A binder for this site on the DUF4240 domain-containing protein from Myxococcota faced a mixed chemical surface. Leucine, isoleucine and phenylalanine side chains on the target's helices lay beside glycines, which leave backbone exposed, and beside charged arginine and aspartate. The problem was to cover nonpolar surface without stranding polar groups away from water.

Target sequence: MLERLLRALTPEDVAGFAHIFETLHARAYRWDLWHAAYVIEGGCSDDGFTDFRSGLIGLGREVFENALRDPLTLARLSGDSAFSQEGMRYAARRAYERITGRRLAVDVARAIEPAGEQLDEEVFLRKYAELERRFGPR

Starting minibinder, 64 residues: MTEAEIFEGIDRIPGLKVETTERRGDNVYVTIYEDGQDAYLDYIRDREDLQIAKRFVFIMEELN

Structure prediction before any mutation:
Amino acid sequence: MLERLLRALTPEDVAGFAHIFETLHARAYRWDLWHAAYVIEGGCSDDGFTDFRSGLIGLGREVFENALRDPLTLARLSGDSAFSQEGMRYAARRAYERITGRRLAVDVARAIEPAGEQLDEEVFLRKYAELERRFGPR
Amino acid sequence: MTEAEIFEGIDRIPGLKVETTERRGDNVYVTIYEDGQDAYLDYIRDREDLQIAKRFVFIMEELN
């Protein structure tokens, strides 16, 4: 579905879409969100955190912006909320190549490490206990 | 963001047109056309498709 929607746009808008998507991913590259993802999913690898951030974008602007401010705002969502989403990151690149026959370059700075403070597991499990109770594995 | 807001967001995008929306049980059927072409593009049937559409509208609104 996403790639088909993107193929209906101008190449300029497809490139803009890819830039915004990667920018939102970079904005969410934060230790506090990674700790929350770990608690929600019962562990979270680097690839798992990439999928989690894609899922946050798919929950919409309000949820995304609130979670950036404070990951505990995710506790406001229904208990059957899905946070992880695979396979959509490259849809804009594929659409761009189909429209133009050229590869898309996306120039978004990528931090080596997440923003904010990495907490010890014992500390962040306490901090995000409400998220575990609401969404954690049972 | 409501379903109506999502569909209005798609309809505002140049090159896309939302023709119909229809609810059948827990699913929503939406016909989306490429403006200037008589092509059936897709329809939103379930919660996963709705999340994809919501992501698309979010990012397109940031673009504009």

The binder met the site with its second helix and three strands. All structures and outcomes here were in silico predictions of a modelled interface, not measurements. Each mutant was built from and compared with the baseline, the best design up to that point. Edited residues belong to the binder, and the residues they touch belong to the target.

## Mutant 1: positions 55 and 58

Two helix edits were combined, Arg55 to Val and Phe58 to Trp. Arg55 had lain against target Phe21, Ile57, Gly58 and Met88 and hydrogen-bonded to Gln85 and the Ser54 backbone, while Phe58 had covered Leu24, Ile57, Gly60, Arg61 and Phe64. The pair was predicted to be beneficial and became the baseline. Val55 retained Ile57, Gly58 and Met88, and Trp58 kept all its predecessor's partners. Removing a charge from nonpolar surroundings, enlarging the ring, or both may have helped.

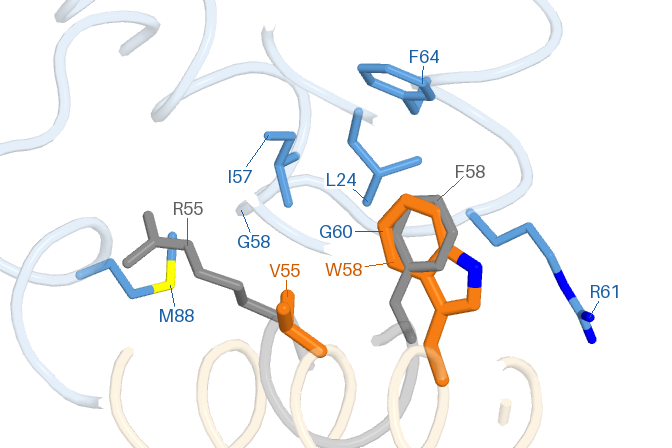
Arg55 to Val and Phe58 to Trp near target Leu24, Ile57, Arg61, Phe64 and Met88, with old side chains gray, new ones orange and target residues blue. In every panel, a dashed line is a polar contact in that particular model; some don't hold up in repeat predictions, and the text doesn't count them.

## Mutant 2: positions 42 and 61

Asp42 to Ser changed a strand residue that grazed target Met1 and Arg4, and Glu61 to Asp shortened a helix residue salt-bridged to target Arg61. The predicted effect was neutral, so the baseline stood. Neither new residue held a contact, suggesting that this salt bridge was dispensable.

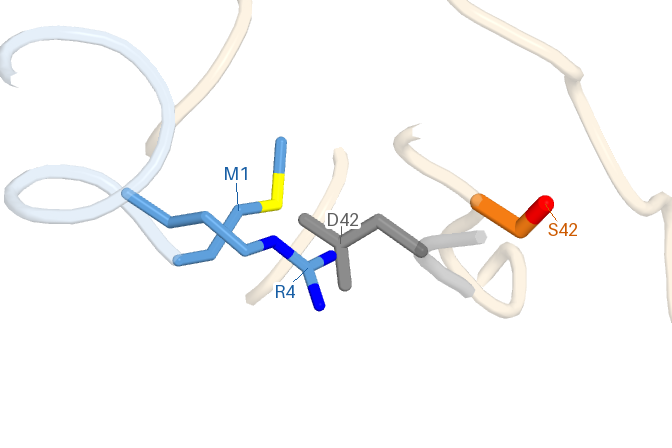
Asp42 to Ser, with target Met1 and Arg4.

## Mutant 3: positions 16 and 56

This mutant carried Leu16 to Arg and Phe56 to Tyr. Leu16, on the first strand, had touched target Leu5 and Ala8, and Phe56, on the helix, had nestled among Leu2, Leu5, Leu6 and Leu9. The edits were predicted to be strongly deleterious and were dropped. Arg16 only brushed Ala8 and Leu9, and Tyr56 lost Leu9. Both brought polar groups to a leucine-rich surface that probably could not repay their loss of water.

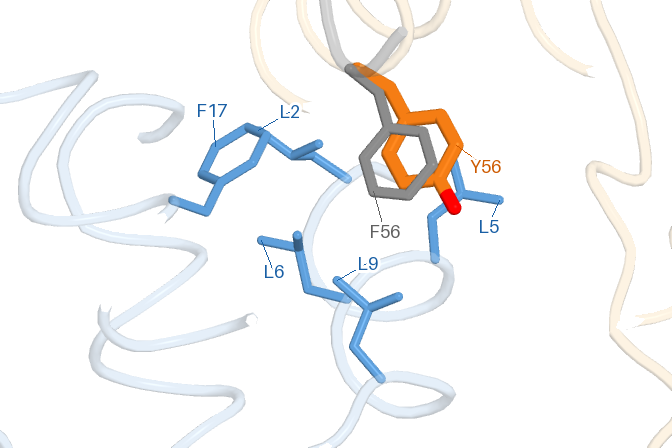
Phe56 to Tyr, with target Leu2, Leu5, Leu6, Leu9 and Phe17.

## Mutant 4: positions 34 and 36

Glu34 to Ser, on the second strand, accompanied Gly36 to Ala in the adjoining loop. Glu34 had rested on target Ala8 and hydrogen-bonded to its backbone, whereas Gly36 had no lasting partner. Predicted to be beneficial, both edits entered the baseline. Ser34 preserved the Ala8 interactions, Ala36 reached Thr10, and binder Gln37 gained a hydrogen bond to the Arg7 backbone. The two small side chains may have seated the loop more closely.

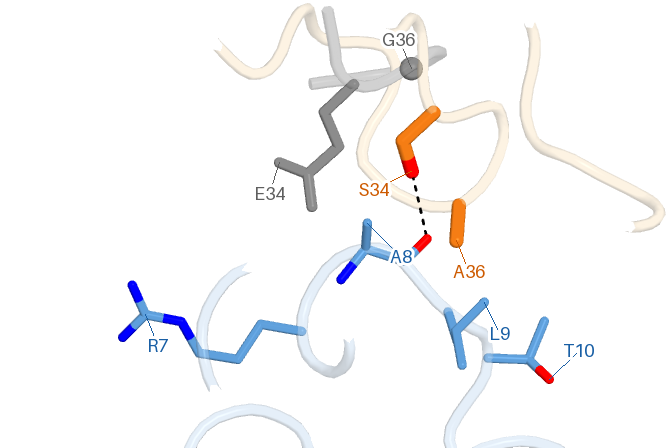
Glu34 to Ser and Gly36 to Ala, with target Arg7, Ala8, Leu9 and Thr10.

## Mutant 5: positions 36 and 41

Ala36 to Gly removed the methyl group touching target Thr10, and Leu41 to Val shortened a strand residue resting on Ala8. The combination was predicted to be deleterious and was not kept. Gly36 made no stable contact, and Val41 met Leu5 instead. Losing Thr10 was a plausible cause, although the valine could also have contributed.

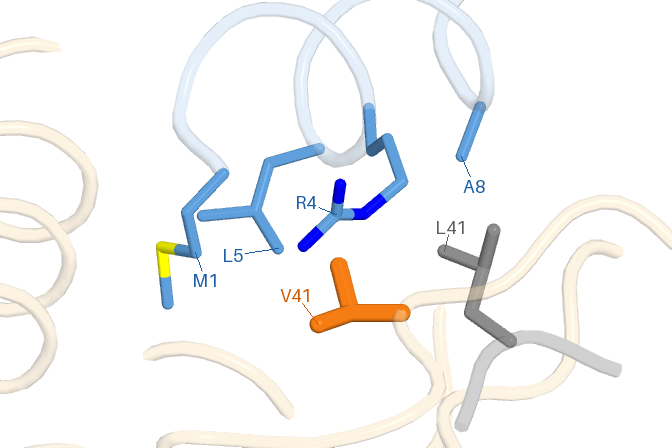
Leu41 to Val, with target Met1, Arg4, Leu5 and Ala8.

## Mutant 6: positions 19 and 51

The edits were Glu19 to Tyr, at a strand position with no regular partner, and Gln51 to Arg, at a helix position hydrogen-bonded to the backbone of target Gly58. The prediction was neutral, and neither was adopted. Neither Tyr19 nor Arg51 engaged the target steadily, so the Gly58 bond appeared to matter little.

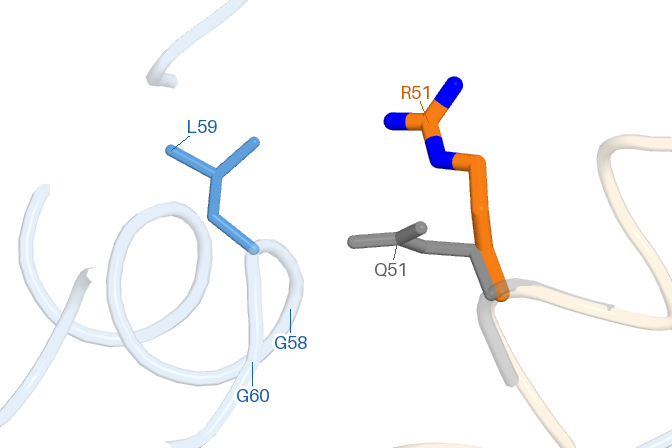
Gln51 to Arg, with target Gly58, Leu59 and Gly60.

## Mutant 7: positions 51 and 62

Gln51 to Ser altered the same partner of target Gly58, while Glu62 to Ala truncated a helix residue that touched Ile20 and formed a salt bridge with Arg61. This mutant was also predicted to be neutral, leaving the baseline unchanged. Ser51 and Ala62 merely skimmed Gly58 and Ile20, respectively. Competition from water may explain why the lost polar interactions counted for so little.

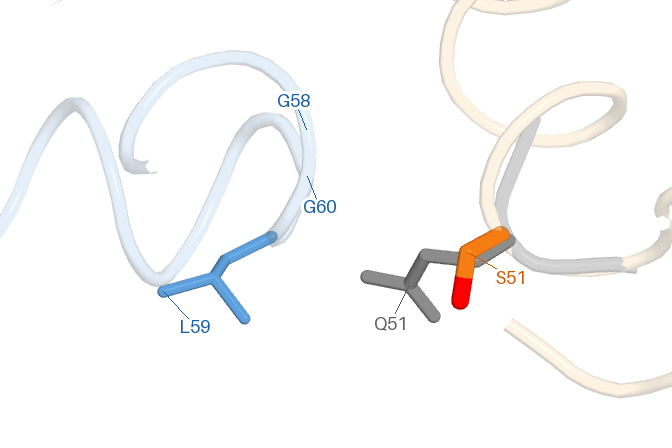
Gln51 to Ser, with target Gly58, Leu59 and Gly60.

## Mutant 8: positions 37 and 63

Gln37 to Ile was paired with Leu63 to Arg. The loop glutamine had bonded to the target's Arg7 backbone and touched Ala8, and Leu63, near the helix end, had covered Asp13, Gly16 and Ile20. A strongly deleterious effect was predicted, and the mutant was set aside. It could not be placed reliably on the target, so no contacts explained the result. Arginine may have suited Gly16 and Ile20 poorly despite the nearby aspartate.

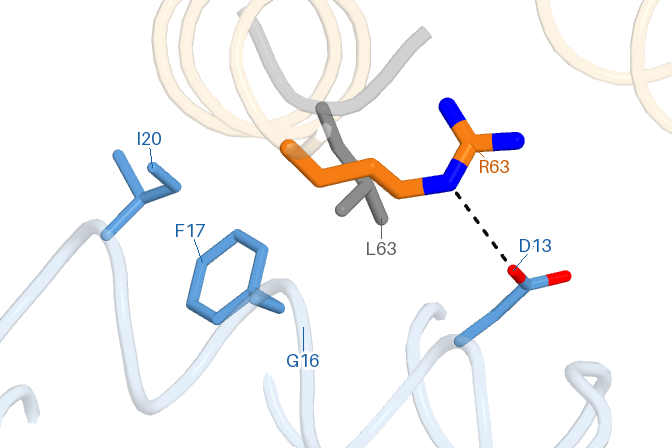
Leu63 to Arg, with target Asp13, Gly16, Phe17 and Ile20.

## Mutant 9: positions 34 and 36

Ser34 to Val replaced a hydrogen-bonding partner of target Ala8, and Ala36 to Gly removed the side chain against Thr10. Together they were predicted to be strongly deleterious and were discarded. Val34 scarcely reached Ala8, Gly36 lost Thr10, and binder Gln37 lost its bond to Arg7. The penalty exceeded that of mutant 5, which shared Gly36, suggesting that position 34 needed a polar group for the target backbone.

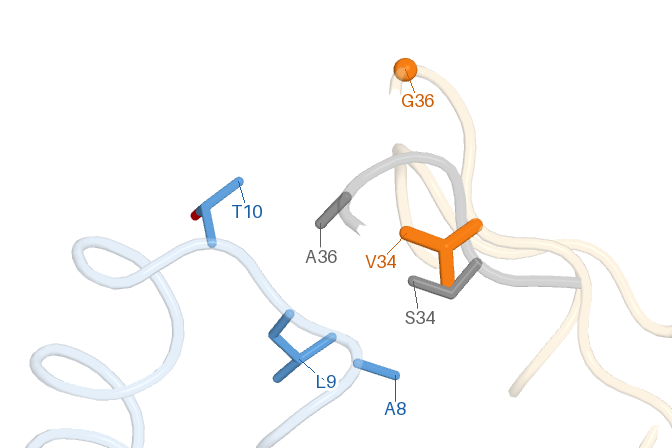
Ser34 to Val and Ala36 to Gly, with target Ala8, Leu9 and Thr10.

## Mutant 10: positions 45 and 52

Arg45 to Phe changed a third-strand residue with no persistent contact, and Ile52 to Phe changed a helix residue lying against target Met1 and Leu2. The mutant was predicted to be strongly beneficial and replaced the baseline. Phe45 covered Met1 and Leu5, Phe52 spanned Leu2 and Met88, and binder Tyr43 gained packing and a backbone hydrogen bond at target Arg4. Fuller burial of the target's nonpolar amino terminus probably helped, though the edits were not tested separately.

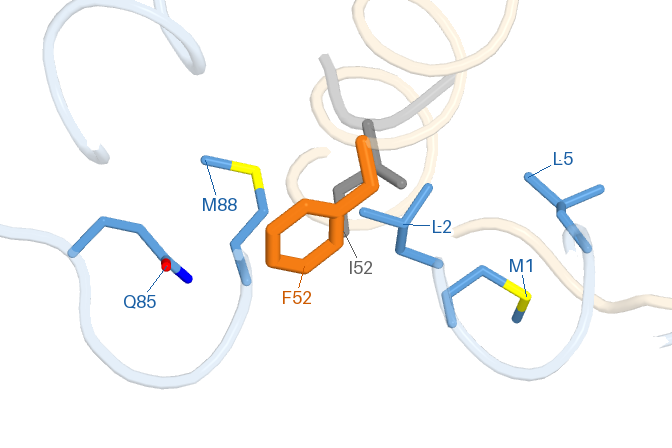
Ile52 to Phe, with target Met1, Leu2, Leu5, Gln85 and Met88.

## Mutant 11: positions 43 and 58

Tyr43 to Phe came with Trp58 to Asn. On the third strand, Tyr43 had touched target Met1, Arg4 and Leu5 and bonded to the Arg4 backbone; Trp58 had stretched across Leu24, Ile57, Gly60, Arg61 and Phe64. The predicted effect was strongly deleterious, and the baseline was retained. Phe43 kept the packing without the bond, while Asn58 offered only a hydrogen bond to the Gly58 backbone. Uncovering the broad patch beneath the indole seemed the larger loss.

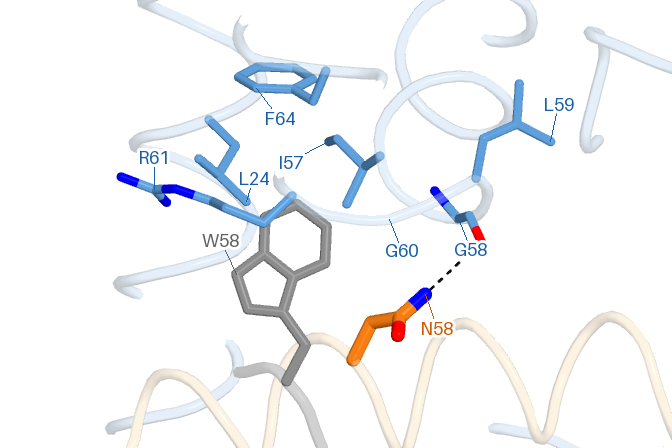
Trp58 to Asn, with target Leu24, Ile57, Gly58, Arg61 and Phe64.

## Mutant 12: positions 37 and 59

Gln37 to Arg changed the loop's partner for the target Arg7 backbone, and Ile59 to Ser changed a helix residue set among Phe17, Ile20, Phe21 and Leu24. Predicted to be deleterious, the pair was not carried forward. Arg37 maintained the hydrogen bond, but Ser59 reached only Phe17 and Ile20. A small hydroxyl side chain probably left this hydrophobic pocket underfilled.

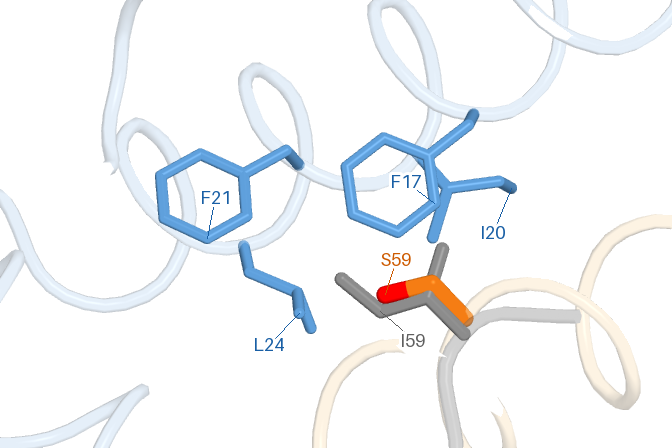
Ile59 to Ser, with target Phe17, Ile20, Phe21 and Leu24.

## Mutant 13: positions 32 and 56

Ile32 to Lys affected a strand residue grazing target Leu5, and Phe56 to Pro replaced the ring among Leu2, Leu5, Leu6 and Leu9. These edits were predicted to be strongly deleterious and were rejected. No dependable arrangement of the complex emerged to show why. Proline lacks a backbone amide hydrogen and may have distorted the helix, while lysine could have disturbed the binder's own packing.

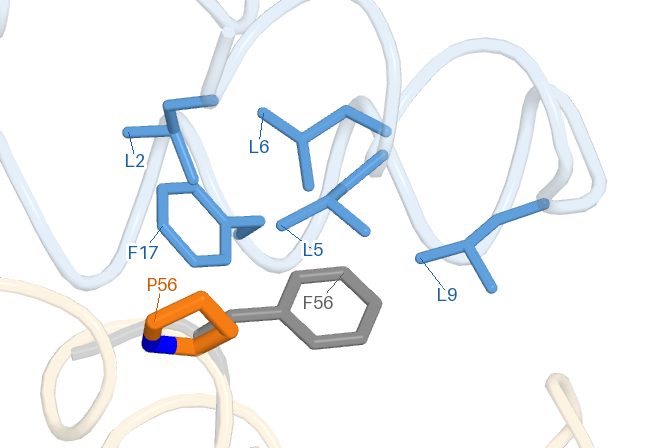
Phe56 to Pro, with target Leu2, Leu5, Leu6, Leu9 and Phe17.

## Mutant 14: positions 37 and 59

Here the edits were Gln37 to Tyr, at the bond to target Arg7, and Ile59 to Trp, in the pocket of Phe17, Ile20, Phe21 and Leu24. The prediction was strongly deleterious, and neither was kept. Tyr37 touched Ala8 and bonded to the Leu9 backbone, and Trp59 added Ile57 to the existing partners. These contacts alone did not explain the penalty. However, binder Ala36 lost Thr10 and Val55 lost Met88, so the bulkier residues may have displaced their neighbours.

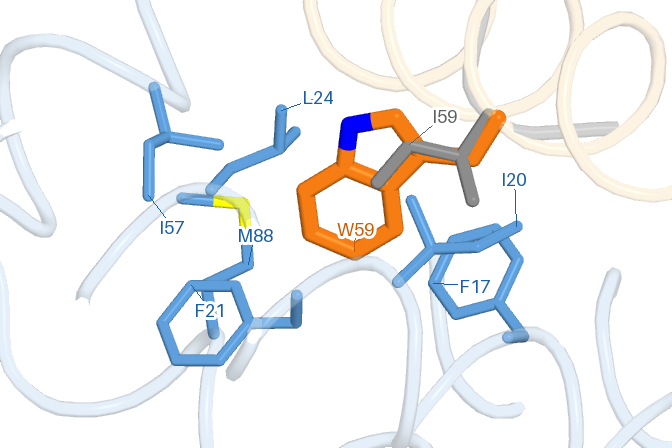
Ile59 to Trp, with target Phe17, Ile20, Phe21, Leu24, Ile57 and Met88.

## Mutant 15: positions 56 and 60

Phe56 to Val and Met60 to Gly lay one helical turn apart. Phe56 had contacted target Leu2, Leu5, Leu6 and Leu9, and Met60 had contacted Leu9, Asp13 and Phe17. The mutant, predicted to be strongly deleterious, was dropped. Its position on the target was too uncertain to assign contacts. Lost nonpolar volume and the low helix propensity of both replacements were plausible causes.

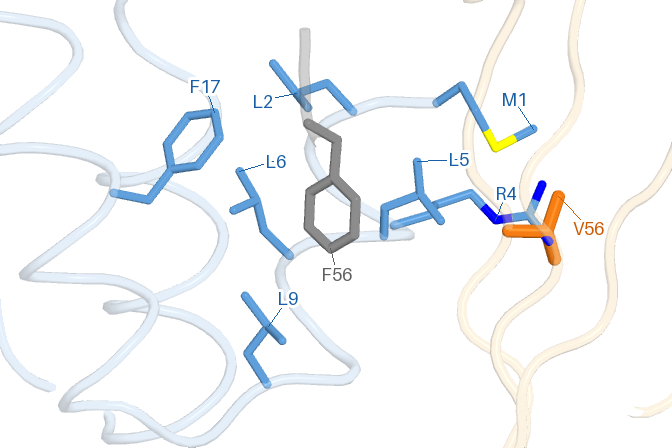
Phe56 to Val, overlaid on the baseline's pose, with target Leu2, Leu5, Leu6, Leu9 and Phe17.

## Mutant 16: positions 56 and 60

Phe56 to Met and Met60 to Arg revisited the residues facing the target's leucine cluster and its Leu9, Asp13 and Phe17 patch. A strongly deleterious effect was again predicted, and the baseline stood. Met56 touched Leu5, Leu6 and Phe17 but missed Leu2 and Leu9, while Arg60 exchanged its predecessor's packing for a salt bridge with Asp13. The charge pair apparently could not make up for the altered nonpolar fit.

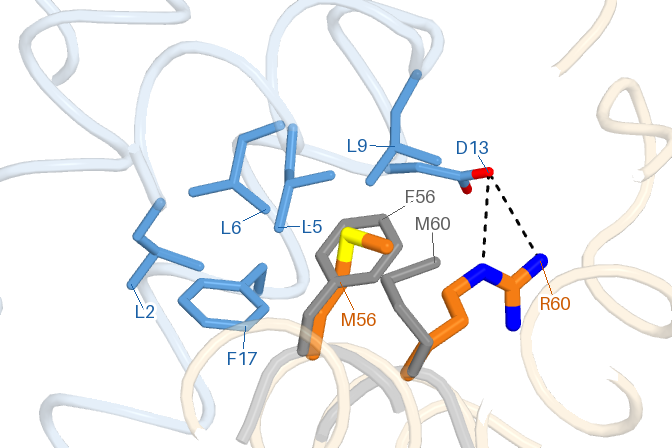
Phe56 to Met and Met60 to Arg, with target Leu2, Leu5, Leu6, Leu9, Asp13 and Phe17.

## Mutant 17: positions 13 and 59

Ile13 to Arg changed a loop residue in faint contact with target Leu9, and Ile59 to Val trimmed the residue touching Phe17, Ile20, Phe21 and Leu24. The pair was predicted to be deleterious and was not adopted. Arg13 formed a salt bridge with Asp13, but Val59, like serine earlier, lost Phe21 and Leu24. This suggested that the pocket required sufficient reach as well as hydrophobicity.

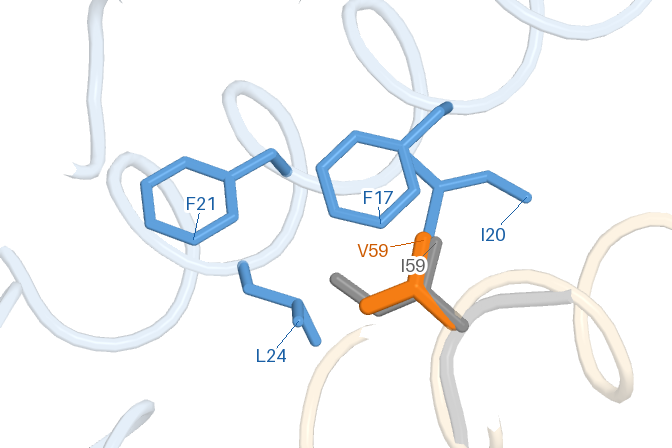
Ile59 to Val, with target Phe17, Ile20, Phe21 and Leu24.

## Mutant 18: positions 37 and 52

Gln37 to Pro replaced the residue bonded to target Arg7, and Phe52 to Ile reverted the one against Leu2 and Met88. Their predicted effect was neutral, and the baseline remained. Pro37 only grazed Ala8, and Ile52 returned to Met1 and Leu2. Unless the edits offset each other, the Arg7 bond was dispensable, and mutant 10 probably owed more to Phe45 than to Phe52.

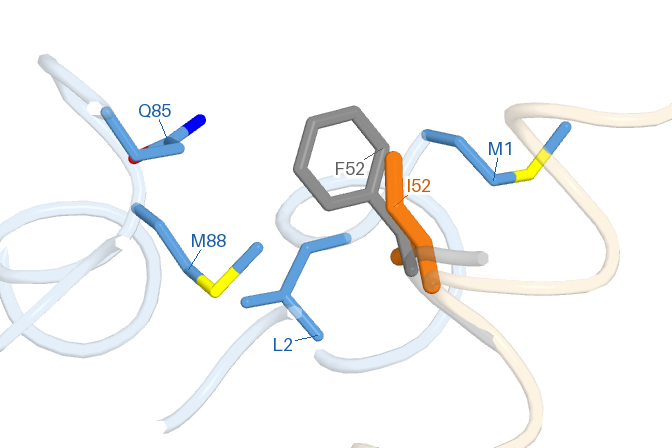
Phe52 to Ile, with target Met1, Leu2, Gln85 and Met88.

## What the predictions favored

The best design was mutant 10, whose confidently modelled interface was predicted to be far better than the starting one. It carried Glu34 to Ser, Gly36 to Ala, Arg45 to Phe, Ile52 to Phe, Arg55 to Val and Phe58 to Trp.

Final sequence: MTEAEIFEGIDRIPGLKVETTERRGDNVYVTIYSDAQDAYLDYIFDREDLQFAKVFVWIMEELN

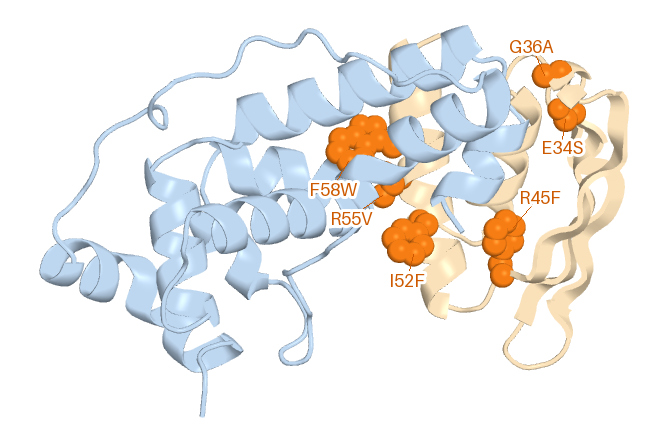
The final complex, with the target pale blue, the binder pale orange and side chains that differ from the start as orange spheres.

Because edits came in pairs, preferences at single positions remained inferences. The predictions favored a nonpolar face on the binder helix: phenylalanine at 56 for the target's leucine cluster, a large aromatic at 58 over Leu24 and Phe64, and isoleucine at 59 for the pocket from Phe17 to Leu24, flanked by binder Val55, Met60 and Leu63. Position 52 accepted isoleucine or phenylalanine. Outside the helix, they favored aromatics at 43 and 45 over target Met1 and Leu5, a small hydrogen-bonding residue at 34, and alanine at 36.

Polar contacts from binder positions 37, 42, 51, 61 and 62 appeared expendable, and new salt bridges to target Asp13 did not rescue lost packing. The predictions disfavored polar or charged replacements on the nonpolar face, proline or glycine within the helix, glycine at 36, and side chains smaller or much larger than isoleucine at 59.